# Editing an antibody against a carbon monoxide dehydrogenase

The target was a Vulcanisaeta protein annotated as carbon monoxide dehydrogenase, possibly one domain of it: MARVHYDGSFEVDKSRDFVYNFLIDPRNIASIIPGVESVDVIDPDNFKVRASMGVGAVKGTINITAKFTEKKPPESAKVVGRGSGMQSTMDFEIGFRLEEPSSGRTKVNWYFDGNVGGLIGSMGARVLDPVAQKIVQDSVEKLRQRLS

The starting binder was an antibody Fv: VH: QVQLTESGPGLVAPSQSLSITCTVSGFPFDLSGMHWVRQPPGKGLEWLVVIWHSGKKDYNSALKSRLSISKDNSKSQVFLKMNSLQTDDTAMYYCARLGWDGYWGQGTTLTVSS VL: DIELTQSPATLSVTPGDSVSLSCRASQSVDDHLHWYQQKSHESPRLLIKYATYLTSGIPSRFSGSGSGTDFTLSINSVETEDFGMYFCQQSFSLPFTFGGGTKLEIK

Folding the sequences together gives this model.
Amino acid sequence: MARVHYDGSFEVDKSRDFVYNFLIDPRNIASIIPGVESVDVIDPDNFKVRASMGVGAVKGTINITAKFTEKKPPESAKVVGRGSGMQSTMDFEIGFRLEEPSSGRTKVNWYFDGNVGGLIGSMGARVLDPVAQKIVQDSVEKLRQRLS
Amino acid sequence: QVQLTESGPGLVAPSQSLSITCTVSGFPFDLSGMHWVRQPPGKGLEWLVVIWHSGKKDYNSALKSRLSISKDNSKSQVFLKMNSLQTDDTAMYYCARLGWDGYWGQGTTLTVSS
Amino acid sequence: DIELTQSPATLSVTPGDSVSLSCRASQSVDDHLHWYQQKSHESPRLLIKYATYLTSGIPSRFSGSGSGTDFTLSINSVETEDFGMYFCQQSFSLPFTFGGGTKLEIK
Repeated sequence: MARVHYDGSFEVDKSRDFVYNFLIDPRNIASIIPGVESVDVIDPDNFKVRASMGVGAVKGTINITAKFTEKKPPESAKVVGRGSGMQSTMDFEIGFRLEEPSSGRTKVNWYFDGNVGGLIGSMGARVLDPVAQKIVQDSVEKLRQRLS
Repeated sequence: QVQLTESGPGLVAPSQSLSITCTVSGFPFDLSGMHWVRQPPGKGLEWLVVIWHSGKKDYNSALKSRLSISKDNSKSQVFLKMNSLQTDDTAMYYCARLGWDGYWGQGTTLTVSS
Repeated sequence: DIELTQSPATLSVTPGDSVSLSCRASQSVDDHLHWYQQKSHESPRLLIKYATYLTSGIPSRFSGSGSGTDFTLSINSVETEDFGMYFCQQSFSLPFTFGGGTKLEIK
């Protein structure tokens, strides 16, 4: 198992309620993540995502099952999930917490914790970290753009 | 309300090509893939191809050399082309939005006969 | 390709009976297994998605269970409109594949 952790923060000129409602809709988040092919919303807390990606020479489809495990509107939420595909598995937790430093402006604090197993996990941190960092960086930038 | 409508040639000769159009209304064309599935008379269903919302395409590998798929977002249309038809390509051809909602068209019959 | 094997091929029942239809995958599809009904001269109709989730508008007498390689569609108290073909379909890996079907017919 390769363990990965990423976190960060950014500010946007939107109210905390607006940002919260945007972030808890899986369809909005799926449009931000590179390689998403489809999103199925099962119910308000459960959703599935199909995505394609590559790590080194390994390419293919990852099927993700995800669930909101905590919703505290308009402040925070957590998602746990499991991904499988490309002879690999992933377990993860994503969370965010929102602050409103001034009226109409929101600070987003976020994190991603994951464990990657199987073929991709065996590649090790030196291969995984650059790929994961790129995906995270691109996703966060797209998110900031959608929230501007 | 959701509607998927296939339009195709009906009867073609062997070695000719098939072109089918699927026209879609009643759901956003933007977050799911559009699939083609066929069903020979009295037989089961065979998945052919998908075009994802991004334009990425995936094919049944056994048929890939003969299939092409495209779409026109402004018209909400998906197009299937299949070359080198043989009599065993005779089937009902469906377009579908597979996934949570599971919407299917009524299908269009293709008969390949001399 | 992932092969889906449905059993039985034909199931003859009287209205009011409860039945179970089986679908077995040649390798794990997790919960990415869906069930369809197809009546004569009609398009397939999605009944159950992701093994256990009932599609909106489908009667609650239909239910699904299973994960991995073994899946079951259950119909409690079959009604006359339930007769027809039933297919399973996997969406775990490409190409997507369908089972050969189970015919539910009146005894």

The site lay mostly on the target's strands, where acidic E37 and D40, basic K48 and R50, polar N63 and hydrophobic I42 made a chemically mixed surface. At the start, VH covered much of the stretch from V36 to I42, while VL shared D40 and I42 and reached across K48, R50, N63 and S84.

Binder residues carry VH or VL, unlabelled residues are the target's, and numbering is sequential along each chain. All structures and binding outcomes here were computed, and none was measured. Each variant was made from the best design so far, the incumbent, and compared with it.

## 1. VH 99 and VL 93

The first variant paired G to R at position 99 of VH with S to G at position 93 of VL, and came out behind in the prediction. VH G99 in CDR-H3 had grazed D40, and VL S93 in CDR-L3 had grazed R50. An arginine near an aspartate might seem promising, but the variant could not be placed reliably, so there was no evidence of a salt bridge.

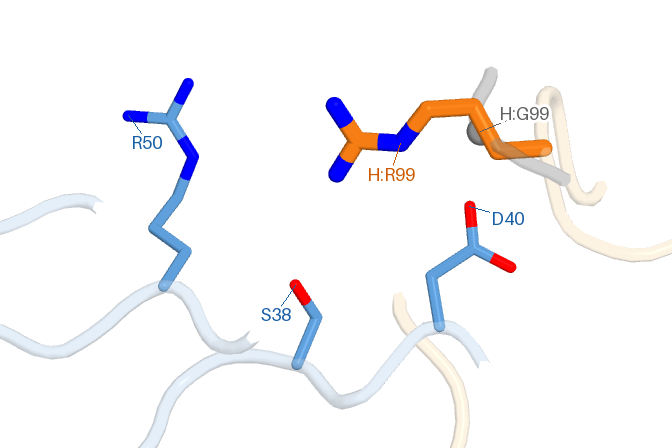
G to R at VH position 99 near S38, D40 and R50, with the old side chain gray, the new one orange and target residues blue. In every panel, a dashed line is a polar contact in that particular model; some don't hold up in repeat predictions, and the text doesn't count them.

## 2. VH 56 and VL 92

K to A at position 56 of VH, with F to L at position 92 of VL, was inferior by the score. VH K56 in CDR-H2 had formed a salt bridge with E37, which alanine cannot make. VL F92 in CDR-L3 had hydrogen-bonded to N63 through its backbone, which leucine could in principle still do. The new arrangement was uncertain, and neither edit could be singled out.

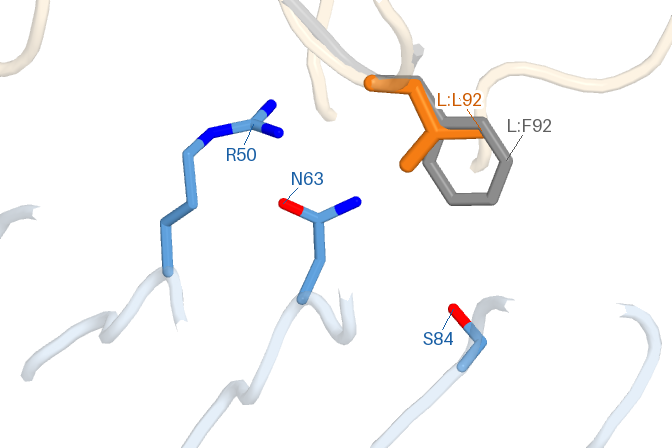
F to L at VL position 92, overlaid on the incumbent's pose beside R50, N63 and S84.

## 3. VL 53

A lone edit, Y to I at position 53 of VL, fell behind in the prediction. This CDR-L2 tyrosine had rested against I42. Isoleucine is hydrophobic too, so perhaps the broad ring fitted better than a branched chain, though no dependable structure showed this.

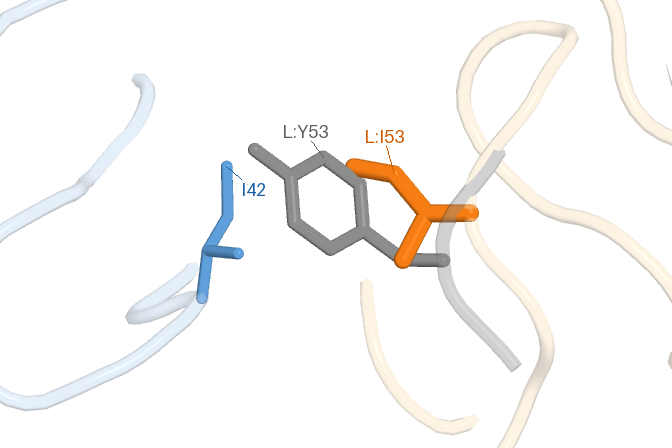
Y to I at VL position 53, next to I42.

## 4. VH 31 and VL 31

Combining L to Y at position 31 of VH with D to S at position 31 of VL gave an inferior score. VH L31 in CDR-H1 had only brushed R27, whereas VL D31 in CDR-L1 had made a salt bridge with K48. Losing that charge pair was a plausible cost, but the variant's placement was unclear and the tyrosine may also have contributed.

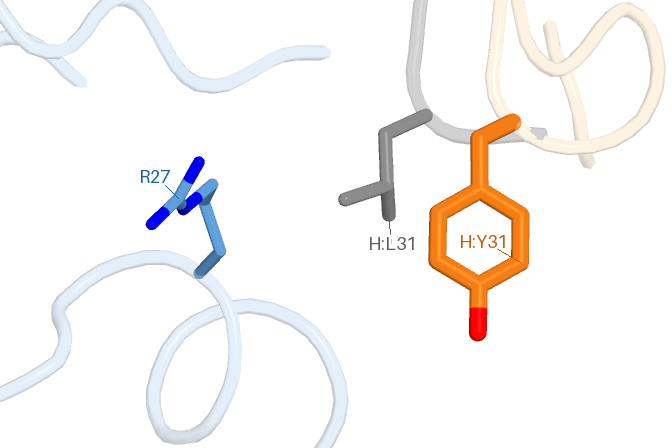
L to Y at VH position 31, overlaid on the incumbent's pose near R27.

## 5. VH 52 and VL 53

With W to I at position 52 of VH and Y to H at position 53 of VL, the design came out behind in the prediction. VH W52 in CDR-H2 had spread across E37, S38 and R50, and VL Y53 had covered I42. Both replacements were smaller, suggesting lost packing, although their contacts could not be established. The starting design remained the incumbent.

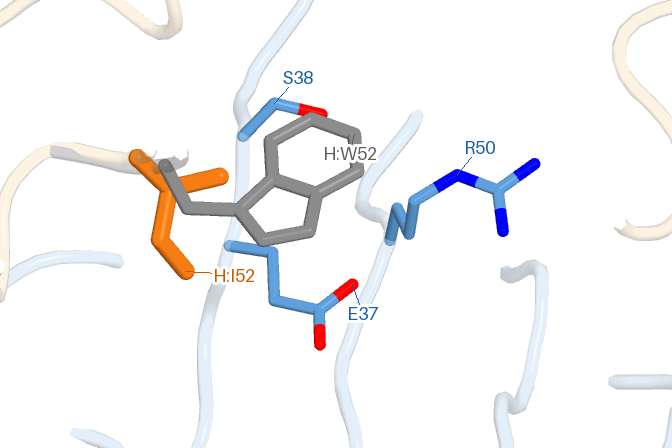
W to I at VH position 52, overlaid on the incumbent's pose with E37, S38 and R50.

## 6. VH 32 and VL 92

S to G at position 32 of VH, with F to W at position 92 of VL, came out far ahead in the prediction. In CDR-H1, VH S32 had lacked any steady contact, while VH G32 formed a hydrogen bond with E37, backbone to backbone. VL W92 kept the backbone bond to N63 and added packing against N63 and S84.

Glycine's flexibility may have let the loop approach the strand, and the larger ring offered more surface, but their contributions could not be separated. Both edits were carried forward.

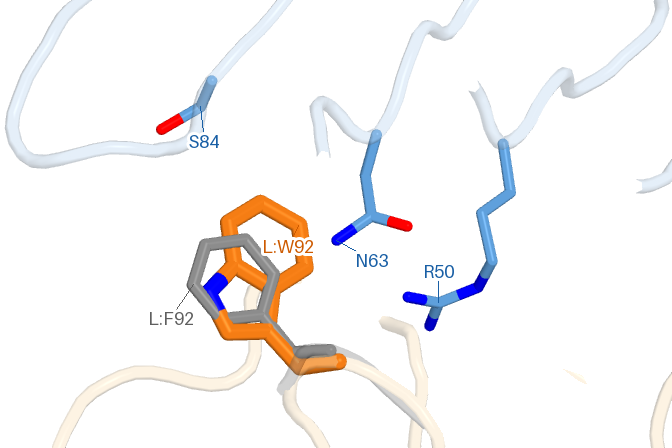
F to W at VL position 92, among R50, N63 and S84.

## 7. VL 91

S to N at position 91 of VL was superior by the score and entered the incumbent. This CDR-L3 serine had made a backbone hydrogen bond to R50, whereas asparagine hardly reached that residue. In the new incumbent, the backbone of neighbouring VL W92 bonded to R50 instead. That exchange did not clearly explain the gain.

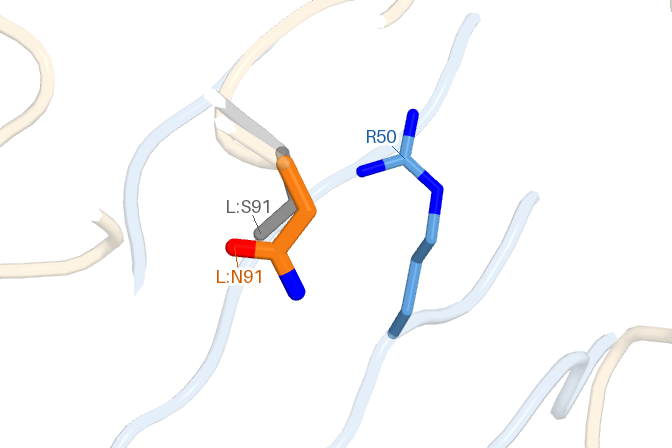
S to N at VL position 91, beside R50.

## 8. VH 54 and VL 92

The next variant carried S to D at position 54 of VH and W to R at position 92 of VL, and landed far behind in the prediction. VH S54 in CDR-H2 had merely skimmed V36, but VL W92 had lain against N63 and S84 while its backbone held R50 and N63. No trustworthy complex emerged. Losing the ring may have hurt, as may adding positive charge near R50 or negative charge near E37.

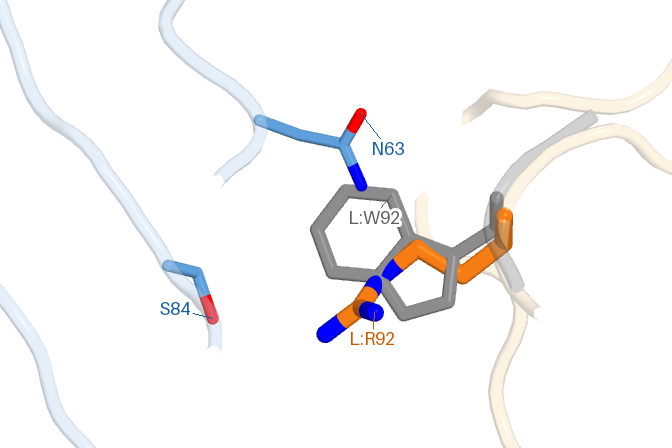
W to R at VL position 92, overlaid on the incumbent's pose with N63 and S84.

## 9. VL 50 and VL 94

Two VL edits, Y to F at position 50 and L to F at position 94, proved far inferior by the score. In CDR-L2, VL F50 still leaned on D40, I42 and K48, but lost tyrosine's hydrogen bond to D40. VL position 94 in CDR-L3 traded a faint contact with R50 for one with T61.

Backbone bonds from VH H53 to E37 and VL W92 to R50 also vanished, as did a close approach of like charges between VH D101 and D40. The hydroxyl may have helped align the interface, though added bulk at VL 94 could also have shifted it.

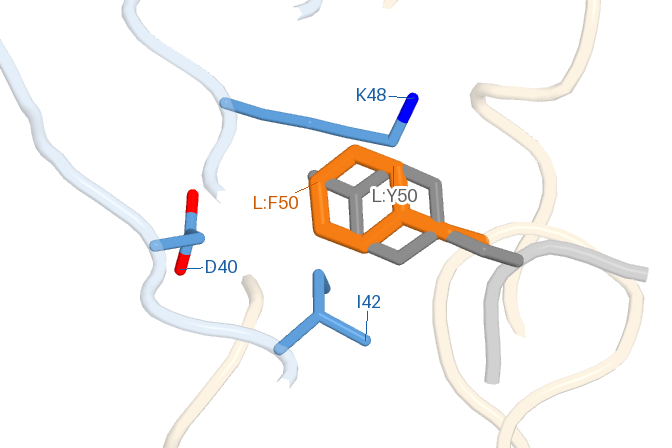
Y to F at VL position 50, with D40, I42 and K48.

## 10. VH 52 and VL 92

W to Y at position 52 of VH and W to S at position 92 of VL put the design far behind in the prediction. One tryptophan had covered E37, S38 and R50, the other N63 and S84. Shrinking both probably removed too much contact surface, but the resulting geometry was too uncertain to confirm it.

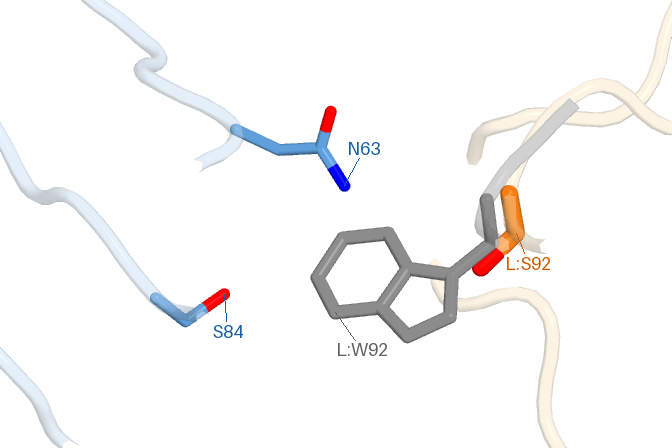
W to S at VL position 92, near N63 and S84.

## 11. VH 54 and VL 32

Pairing S to G at position 54 of VH with H to Y at position 32 of VL brought the design out ahead in the prediction. VH position 54 stayed in marginal contact with V36. In CDR-L1, VL H32 had by then only a light touch on K48 and N63, while tyrosine settled against both. Its longer reach seemed the likelier explanation, although glycine could have eased the CDR-H2 loop. Both edits joined the incumbent.

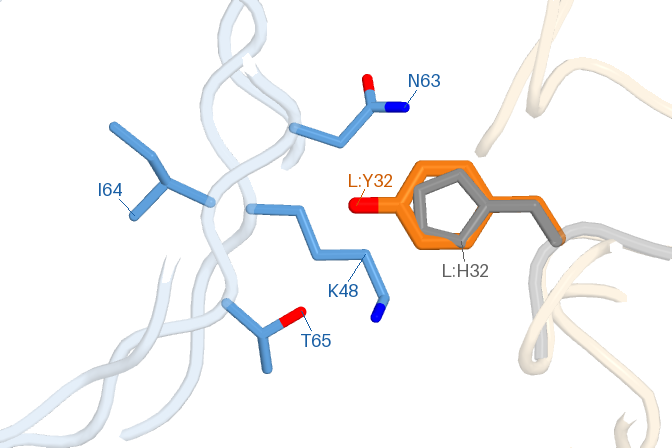
H to Y at VL position 32, alongside K48, N63, I64 and T65.

## 12. VH 33 and VL 94

G to F at position 33 of VH, with L to A at position 94 of VL, scored as inferior. VH G33 in CDR-H1 had brushed E37 and S38, and phenylalanine pressed against S38. VL position 94 had no stable contact before or after.

Elsewhere, VH W100 gained a hydrogen bond to the V39 backbone but lost its packing with I42, VL K49 gained a salt bridge with D40, and VH D58 no longer sat close to like-charged E37. Much of this looked favorable, so the contacts left the result largely unexplained.

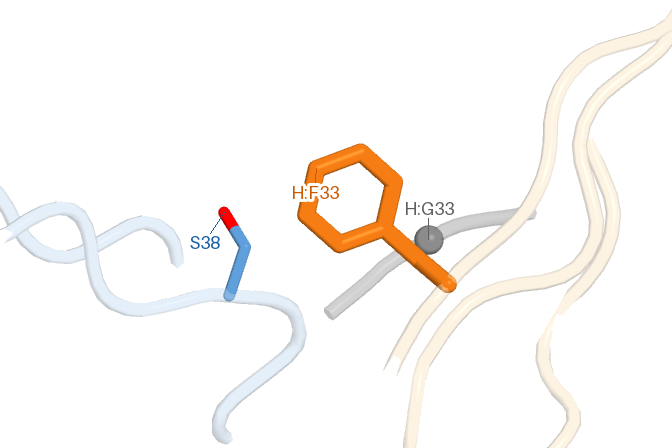
G to F at VH position 33, next to S38.

## 13. VH 32 and VH 99

Two VH edits, G to N at position 32 and G to I at position 99, came out behind in the prediction. Both positions kept only slight contacts, VH N32 with S38 and V39, and VH I99 with D40. However, VH H53 lost its backbone bond and packing with E37, and VH W100 lost its backbone bond to D40.

New packing of VH K56 against E37 and a VL K49 salt bridge with D40 evidently did not compensate. One or both glycines may have allowed the loops to lie close to the strand.

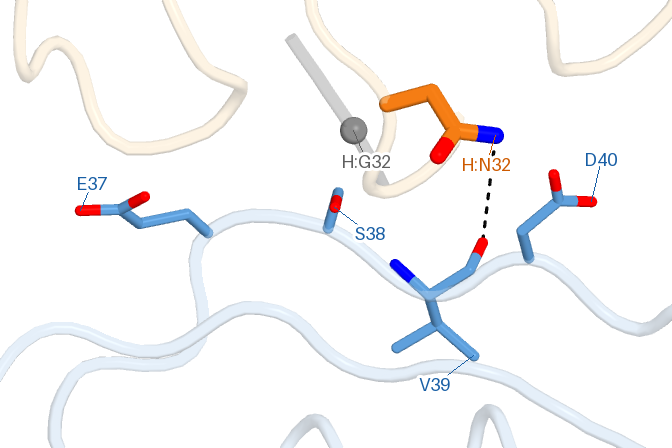
G to N at VH position 32, along E37, S38, V39 and D40.

## 14. VH 33 and VL 32

A variant with G to R at position 33 of VH and Y to F at position 32 of VL was inferior by the score. VL F32 preserved the packing with K48 and N63, and VH R33 met S38 and formed a salt bridge with D40. Yet VH W52 lost its packing with S38, and VH H53 lost its backbone bond and packing with E37. As with phenylalanine there, a bulky side chain may have disturbed its neighbours, though the missing VL hydroxyl could also have mattered.

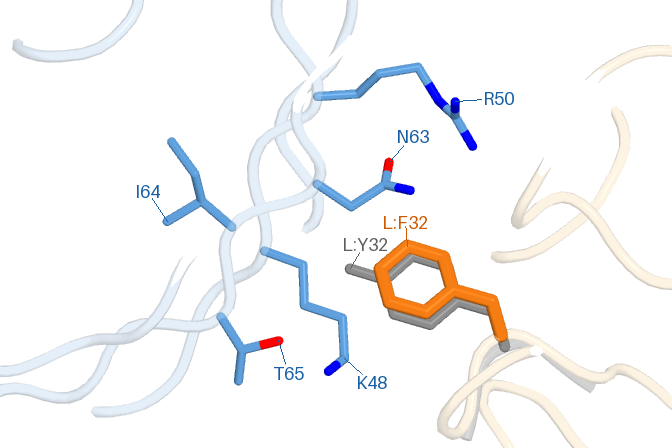
Y to F at VL position 32, with K48, R50, N63, I64 and T65.

## The resulting design and what the predictions favored

Variant 11 was the overall best, far ahead of the start in the prediction and with a confidently modelled interface. In VH it carried S to G at positions 32 and 54. In VL it carried H to Y at position 32, S to N at position 91 and F to W at position 92.

Its sequence was: VH: QVQLTESGPGLVAPSQSLSITCTVSGFPFDLGGMHWVRQPPGKGLEWLVVIWHGGKKDYNSALKSRLSISKDNSKSQVFLKMNSLQTDDTAMYYCARLGWDGYWGQGTTLTVSS VL: DIELTQSPATLSVTPGDSVSLSCRASQSVDDYLHWYQQKSHESPRLLIKYATYLTSGIPSRFSGSGSGTDFTLSINSVETEDFGMYFCQQNWSLPFTFGGGTKLEIK

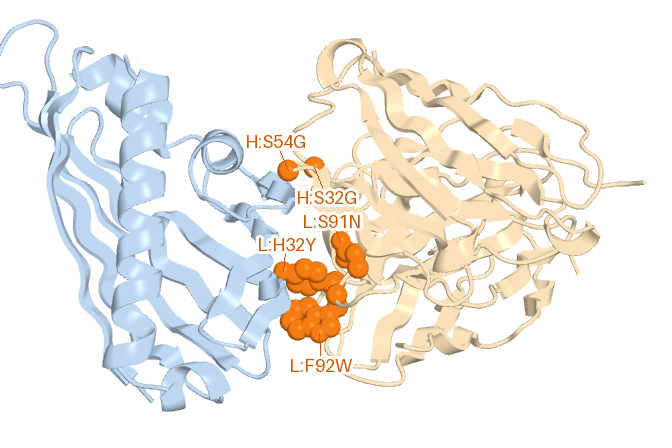
The whole final complex, with the target pale blue, the binder pale orange and side chains that differ from the start as orange spheres.

The predictions favored broad aromatic side chains across these largely polar strands: VH W52 over E37, S38 and R50, VH W100 over D40 and I42, VL Y32 over K48 and N63, VL Y53 on I42, and VL W92 over N63 and S84. The preferred design also kept the VL Y50 hydrogen bond to D40, asparagine at VL 91, and salt bridges from VH K56 to E37 and VL D31 to K48.

Most edits came in pairs, so these preferences were largely inferences. They argued against shrinking the rings, removing the paired charges, or filling the glycine positions at VH 32, 33 and 99. Predicted binding was best with the backbone bonds from VH H53 to E37, VH W100 to D40, and VL W92 to R50 and N63 intact, and no variant that gained a salt bridge to D40 at the expense of existing contacts came out ahead.